# Fitting a nanobody to diaminopimelate epimerase

How does a binder cover oily side chains while satisfying the polar groups scattered among them? This site on diaminopimelate epimerase from Bacillaceae poses that problem, with hydrophobic helix surfaces lying beside exposed backbone and histidine-bearing loops.

Target sequence: MPQILFKVQQVNRLENHHIPDTYEATVEVEIINRESGELMKQGTLPVQFNEHGSFPSISHIQQFVSDKKMQTKLLFDIRRYVRKLRPYLQPDEQ

Starting nanobody: QVQLVESGGGSVQAGGSLRLSCAASGSTVSSLAMAWFRQAPGKGREGVAVIDLSTDYADAVKGRFTISQDNAKNTLYLQMNSLKPEDTAMYYCAADENYPGKGLRGYPEFYGYWGQGTQVTVSS

A model of the two together, with the target as the first chain:
Amino acid sequence: MPQILFKVQQVNRLENHHIPDTYEATVEVEIINRESGELMKQGTLPVQFNEHGSFPSISHIQQFVSDKKMQTKLLFDIRRYVRKLRPYLQPDEQ
Amino acid sequence: QVQLVESGGGSVQAGGSLRLSCAASGSTVSSLAMAWFRQAPGKGREGVAVIDLSTDYADAVKGRFTISQDNAKNTLYLQMNSLKPEDTAMYYCAADENYPGKGLRGYPEFYGYWGQGTQVTVSS
Repeated sequence: MPQILFKVQQVNRLENHHIPDTYEATVEVEIINRESGELMKQGTLPVQFNEHGSFPSISHIQQFVSDKKMQTKLLFDIRRYVRKLRPYLQPDEQ
Repeated sequence: QVQLVESGGGSVQAGGSLRLSCAASGSTVSSLAMAWFRQAPGKGREGVAVIDLSTDYADAVKGRFTISQDNAKNTLYLQMNSLKPEDTAMYYCAADENYPGKGLRGYPEFYGYWGQGTQVTVSS
């Protein structure tokens, strides 16, 4: 199984979202071959979050990786990552 | 952007069957978290069946209703068998671009797109 690394790059407050006080994290994702250490894939994925939890974008994950087993793993891993990090995330001040 | 249109409602005798359809546009059904909700007169909107990474059903409909998708037609279905008078309600198709998670997928406030509904009436 490849290694997946995450880094939050940006947090923006969403306006007019159907759930109040919802934010969007832009998360850098790196997929690394465990055996070789080779970077297999890199990009960013959006994850919405609020007091109720974290909510990855289904379509962006599908566009990022084609393998369905990897799509499911990535969805749950990134959801967990953002959910646990929520108390420490602040909107960008730009 | 995402638009949802339900059809297939109607009147049926208890024990009968109906198949509801929800035609989607603006996105593919496989890229959405989707659900059927229903609202009986004087009651709140309640979850009936959900499909995202897996399927799940309200206890009252398990074994009788089946949610499914047809990607070629970009359509969500609800097959309703062994219908009972208590299934009488307005049925709504709902969708969201984000995965709500197992604990929240049965709650209507986590879905951003809604159809206008289709009426199902089950007579004794």

All structures and outcomes here come from computational prediction, with nothing measured at the bench. Each trial edits the reference, meaning the best design so far. Residues are numbered sequentially along each chain, without an antibody numbering scheme.

## CDR2 and the helical face

Would glycine in place of Ala33, isoleucine in place of Leu53 and arginine in place of Tyr111 weaken binding? Yes, predicted binding is far worse. In the reference, Leu53 in the CDR2 loop rests against the target's Leu75 and Phe76, while Ala33 and Tyr111 graze target Ile58 and His18, respectively. The variant has no reliable placement, and no single edit can be blamed.

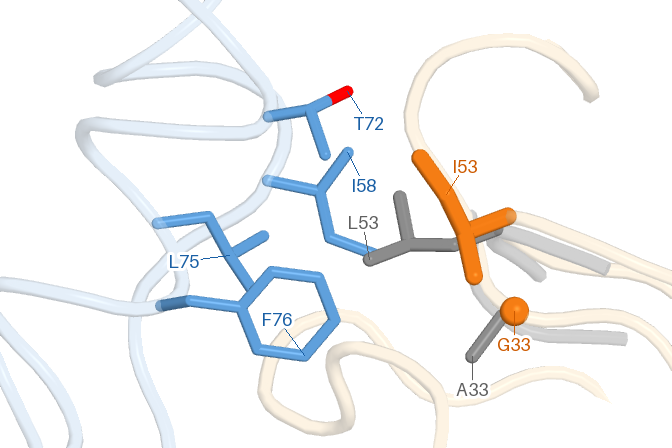
Isoleucine in place of Leu53 and glycine in place of Ala33, overlaid on the reference pose near target Ile58, Leu75 and Phe76, with old side chains gray, new ones orange and target residues blue. Each close-up shows one of several predicted models, with close polar atoms joined by dashes; a bond that most other predictions lack is treated as absent in the text.

Up, down or flat: binding with tryptophan in place of Leu53? Up, in the prediction. Tryptophan keeps target Leu75, gives up Phe76, and reaches Ile58, Gln71 and Thr72, hydrogen bonding to the last. A broad ring with a polar NH probably suits this partly oily surface. This becomes the reference.

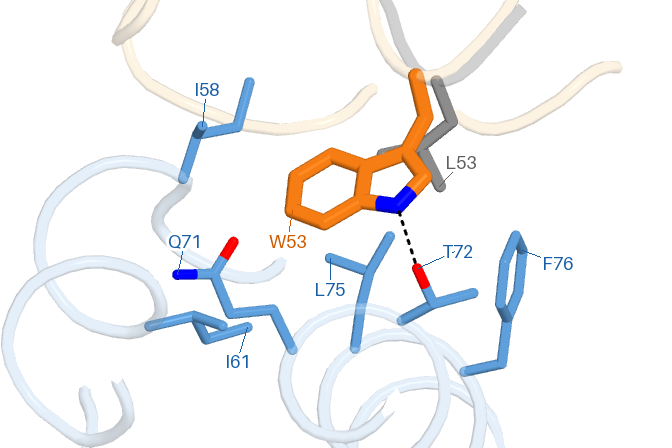
Tryptophan in place of Leu53, among target Ile58, Gln71, Thr72 and Leu75.

## CDR1 and the middle of CDR3

If arginines go in place of Ser30 and Ser31, does binding go down? Yes, it is predicted to drop sharply. Both CDR1 serines hydrogen bond to target Gln62, Ser30 through its backbone. The variant finds no convincing pose, perhaps because long, charged side chains crowd this spot.

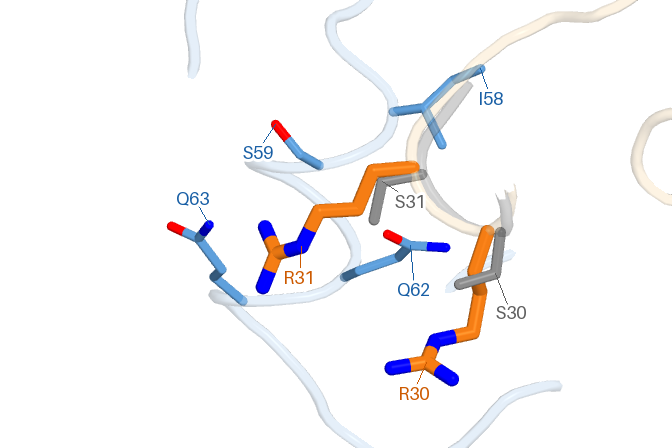
Arginines in place of Ser30 and Ser31, overlaid on the reference pose near target Ser59 and Gln62.

Would the nanobody bind less well with threonine in place of Leu104? Yes, far less well in the model. This CDR3 leucine lies against the rings of target His52 and Phe55. Shorter, more polar threonine presumably cannot cover them, although its pose is too uncertain to check.

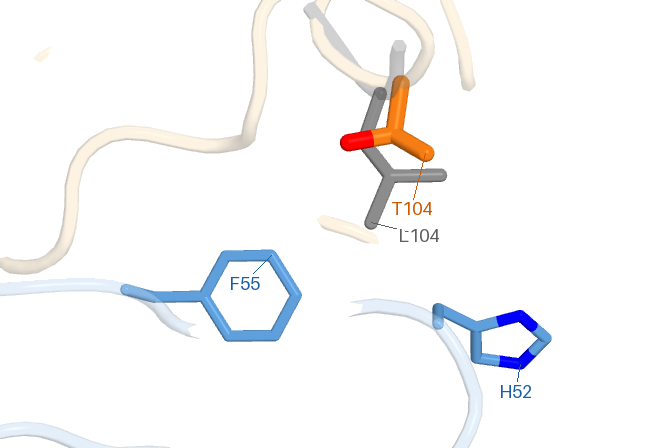
Threonine in place of Leu104, overlaid on the reference pose beside target His52 and Phe55.

Which way does binding move with arginine in place of Ser30 and phenylalanine in place of Ser31? Far down, by prediction. Again the serines that meet target Gln62 give way to bulk, and no dependable pose emerges. Both CDR1 pairs contain Arg30, so position 31 may not be responsible.

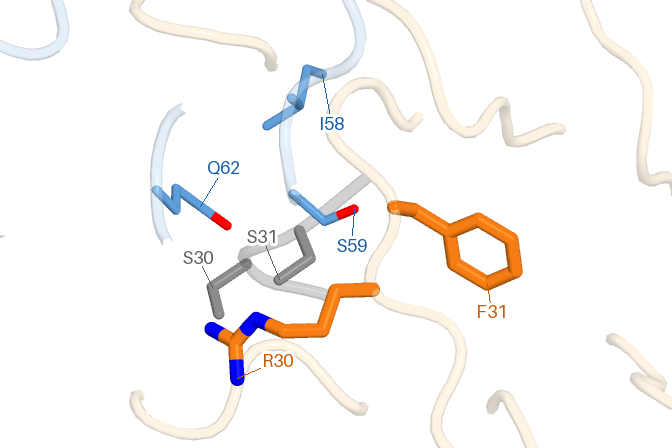
Arginine in place of Ser30 and phenylalanine in place of Ser31, overlaid on the reference pose near target Ser59 and Gln62.

With proline in place of Lys102 and tyrosine in place of Gly106, does binding fall? No, it is predicted to rise. Neither original residue holds a stable contact. Pro102 only brushes target Arg79, Tyr106 makes no lasting contact, and binder Asp96 loses its hydrogen bond to target His18. The contacts do not explain the gain, though proline might stiffen CDR3. Both edits carry forward.

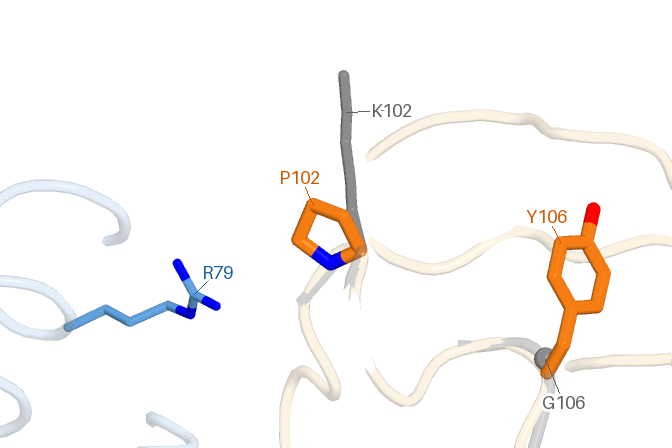
Proline in place of Lys102 and tyrosine in place of Gly106, with target Arg79.

Would aspartate in place of Glu97, alanine in place of Gly103 and arginine in place of Tyr107 weaken binding? No, modelled binding improves. Position 97 keeps its backbone hydrogen bond to target Ile58, position 103 still has no settled contact, and position 107 loses a faint touch on target His52. The contacts offer no clear cause. All three edits join the reference, in which the bond from Asp96 to target His18 appears again.

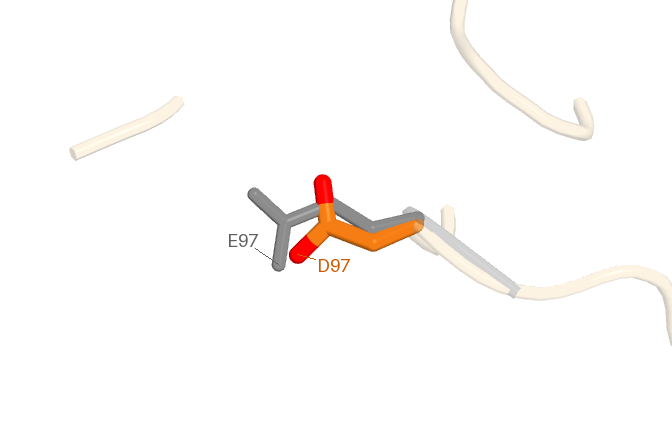
Aspartate in place of Glu97, with no target residue near enough to draw.

Up, down or flat: binding with isoleucines in place of Leu32 and Gly101? Steeply down, the model says. Leu32 only skims target Ile58, as Gly101 does target Arg79, yet the variant cannot be placed reliably. Isoleucine branches close to the backbone and may distort either loop.

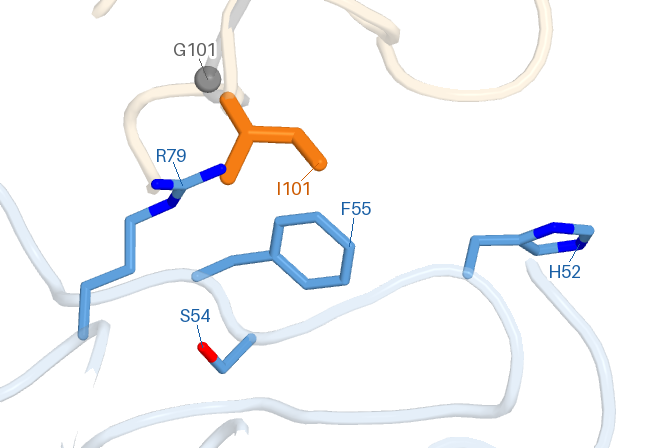
Isoleucine in place of Gly101, overlaid on the reference pose near target His52, Phe55 and Arg79.

## Around the target's His18 and Gln62

Does binding drop with glycine in place of Ser30, isoleucine in place of Asp96 and phenylalanine in place of Tyr111? Yes, the predicted drop is large. Gly30 retains the backbone bond to target Gln62, and Phe111 still grazes target His18. Ile96 cannot reproduce aspartate's hydrogen bond to that histidine, and binder Asn98 and Tyr99 lose some packing. New bonds from Asp97 to target Ser57 and Ser59 evidently do not compensate, though the edits' separate effects are unknown.

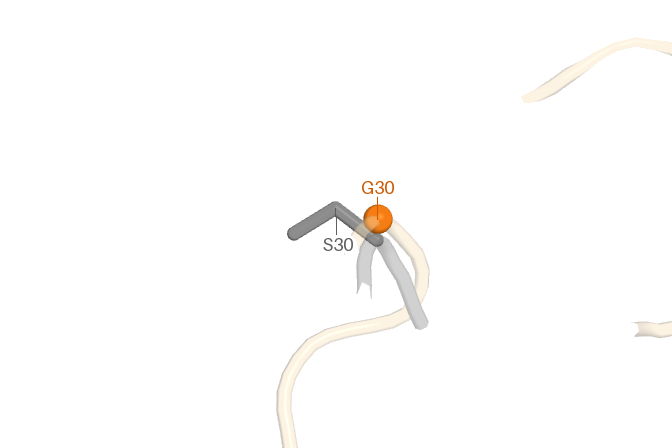
Glycine in place of Ser30, with no target residue near enough to draw.

Would threonine in place of Asp96, alone, bind less well? Yes, computed binding is weaker. Thr96 merely brushes target Ile58, and target His18 loses its hydrogen bonds to both position 96 and the backbone of binder Phe110. Asp97 again gains bonds, but the carboxylate at 96 seems to seat the loop better.

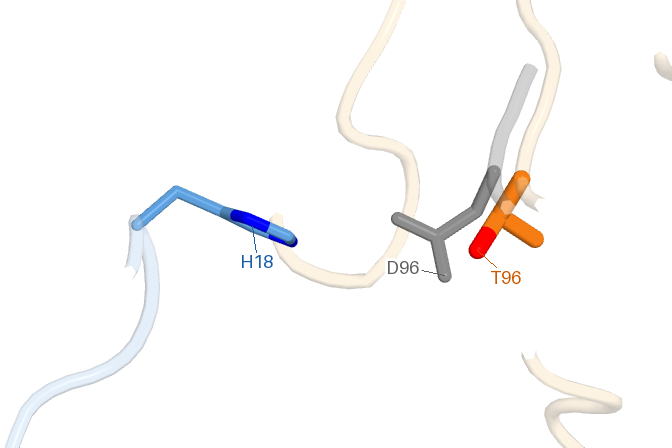
Threonine in place of Asp96, beside target His18.

Where does binding go with alanine in place of Ser31 and phenylalanine in place of Pro100? It stays about flat in the prediction. Ala31 still touches target Ser59 but loses the hydrogen bond to Gln62. Phe100 presses on target Phe55, which proline only grazes, and its backbone bonds to target Arg79. Gains and losses may cancel, and the reference stays.

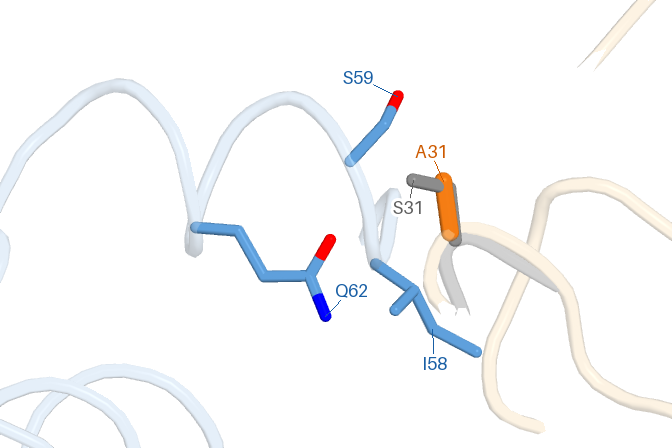
Alanine in place of Ser31, near target Ser59 and Gln62.

## The helices and the neighbouring strand

If tyrosine goes in place of Trp53, does binding go down? Yes, it is predicted to drop. Tyrosine keeps target Ile58 and Leu75 but loses the packing on Gln62, Gln71 and Thr72, along with the Thr72 hydrogen bond. Tryptophan's reach apparently matters beyond simply being aromatic.

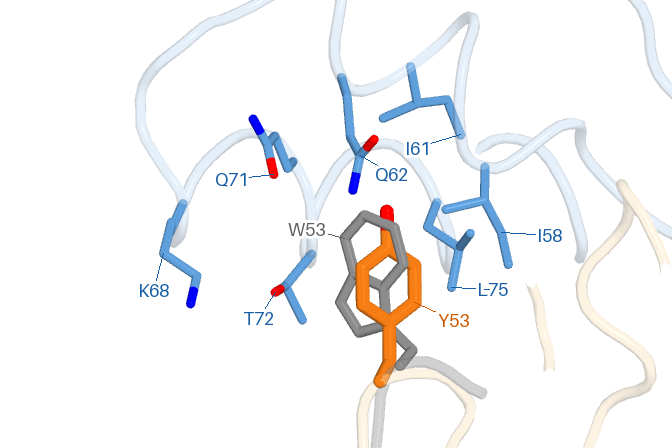
Tyrosine in place of Trp53, among target Ile58, Gln62, Gln71, Thr72 and Leu75.

Would phenylalanine in place of Asn98 and isoleucine in place of Tyr99 weaken binding? Yes, greatly, in the model. Phe98 spreads further along the target but loses asparagine's hydrogen bond to the backbone of target Phe55. Ile99 keeps the backbone bond to target Pro56 while losing tyrosine's packing against Pro56, Phe76 and Arg79. Binder Asp97 also loses its backbone bond to target Ile58, suggesting that the pair unsettles this stretch.

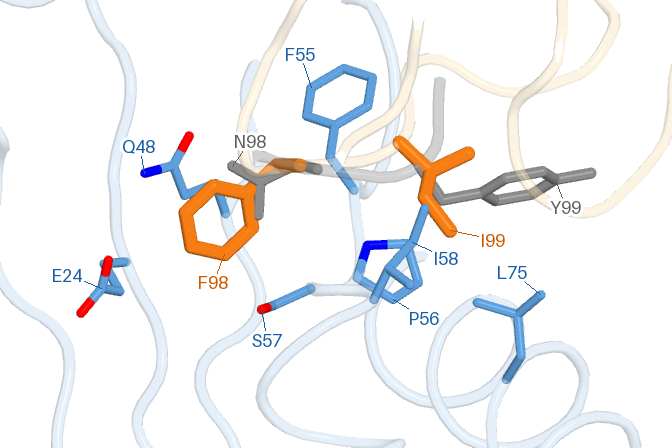
Phenylalanine in place of Asn98 and isoleucine in place of Tyr99, near target Phe55, Pro56, Ile58 and Leu75.

Up, down or flat: binding with methionine in place of Tyr99 and aspartate in place of Glu109? Far down, as computed. Methionine preserves most of tyrosine's contacts, apart from packing on target Pro56, and position 109 still skims target His18 and Ile19. The contacts hardly explain so large a loss. A flexible chain may substitute poorly for a rigid ring, but Asp109 could contribute.

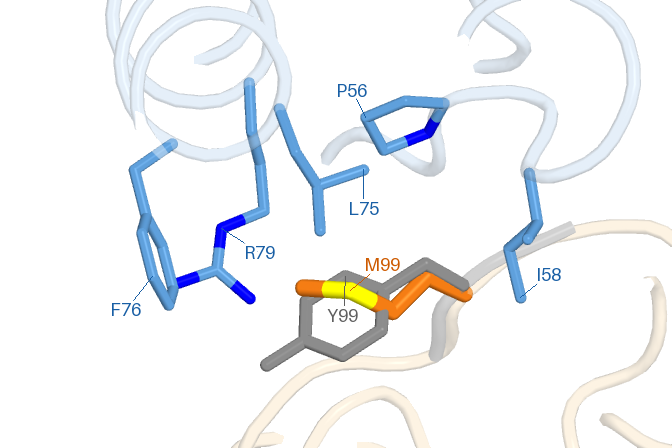
Methionine in place of Tyr99, among target Pro56, Ile58, Leu75, Phe76 and Arg79.

With threonine in place of Asn98, does binding fall? No, it is predicted to hold steady. Threonine still sits against target Gln48, Phe55 and Pro56 without hydrogen bonding to the Phe55 backbone, so that bond looks dispensable. The reference keeps asparagine.

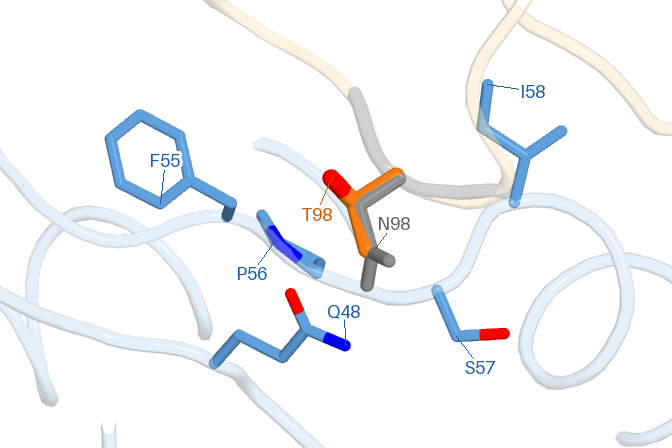
Threonine in place of Asn98, beside target Gln48, Phe55 and Pro56.

Would tyrosine in place of Asn98 bind less well? No, about as well, by prediction. It keeps asparagine's packing, adds target Ser57, and trades the bond to target Phe55 for one to Glu24. The edit is not retained, but tolerance of a ring here points suspicion toward Ile99 in the earlier pairing with Phe98.

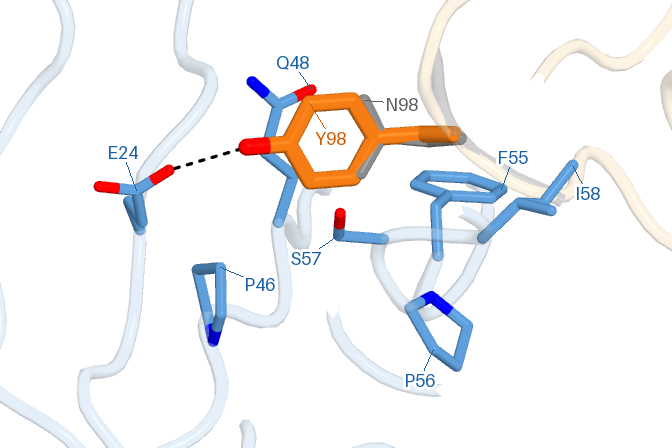
Tyrosine in place of Asn98, near target Glu24, Gln48, Phe55 and Ser57.

Which way does binding move with serine in place of Asn98, methionine in place of Pro100 and tryptophan in place of Glu109? Down, the model predicts. Ser98 hydrogen bonds to target Gln48 but keeps only Phe55 from asparagine's packing partners. Met100 adds a backbone bond to target Arg79, and Trp109 leans on target Ile19 and His52, where the old residues make only glancing contacts. Added contacts do not guarantee improvement, and the responsible edit is unclear.

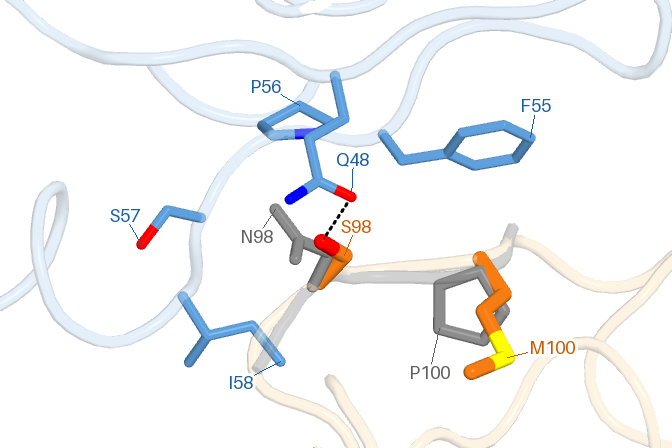
Serine in place of Asn98 and methionine in place of Pro100, near target Gln48, Phe55 and Pro56.

Does binding go down with glutamate in place of Asp96 and isoleucine in place of Tyr99? Yes, predicted binding falls sharply. Glutamate preserves the hydrogen bond to target His18, whereas isoleucine again gives up packing on target Pro56, Phe76 and Arg79. The missing ring is the likelier cause, though it is not tested alone.

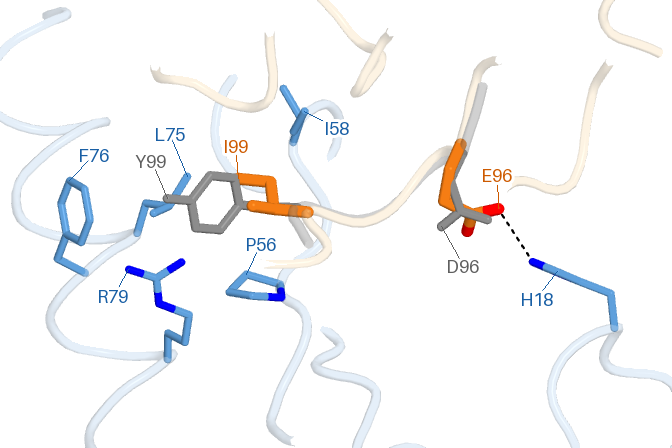
Glutamate in place of Asp96 and isoleucine in place of Tyr99, with target His18, Pro56, Phe76 and Arg79.

## The whole interface

The best design carries Trp53, Asp97, Pro102, Ala103, Tyr106 and Arg107. It has a confidently modelled interface and is predicted to bind far better than the starting nanobody.

Final sequence: QVQLVESGGGSVQAGGSLRLSCAASGSTVSSLAMAWFRQAPGKGREGVAVIDWSTDYADAVKGRFTISQDNAKNTLYLQMNSLKPEDTAMYYCAADDNYPGPALRYRPEFYGYWGQGTQVTVSS

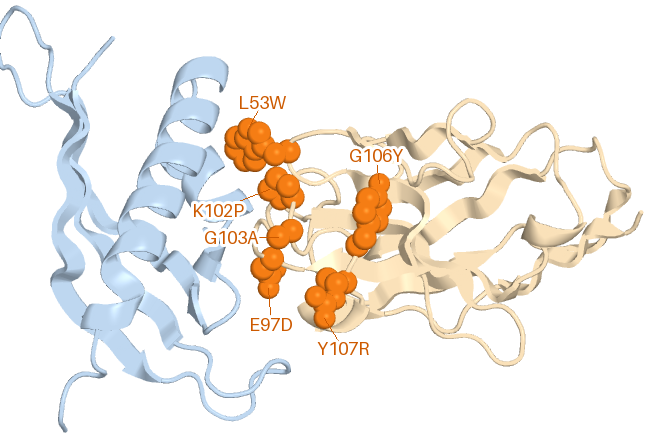
The final complex, with the target pale blue, the binder pale orange and side chains that differ from the start as orange spheres.

The predictions favor a binder with tryptophan at 53 to span the target's helical face and bond to Thr72, leucine at 104 to cover its His52 and Phe55, and aspartate at 96 to meet its His18. Single edits support each choice. They also favor tyrosine at 99, although that evidence comes from combined edits. Positions 97 and 99 supply backbone pairing with the target, while 98 accepts asparagine, threonine or tyrosine.

Elsewhere, the predictions favor keeping the retained CDR3 edits in their groups, with small residues at 30 and 31. They disfavor bulky pairs beside target Gln62, isoleucines together at 32 and 101, and smaller replacements for the side chains covering the target's hydrophobic patches.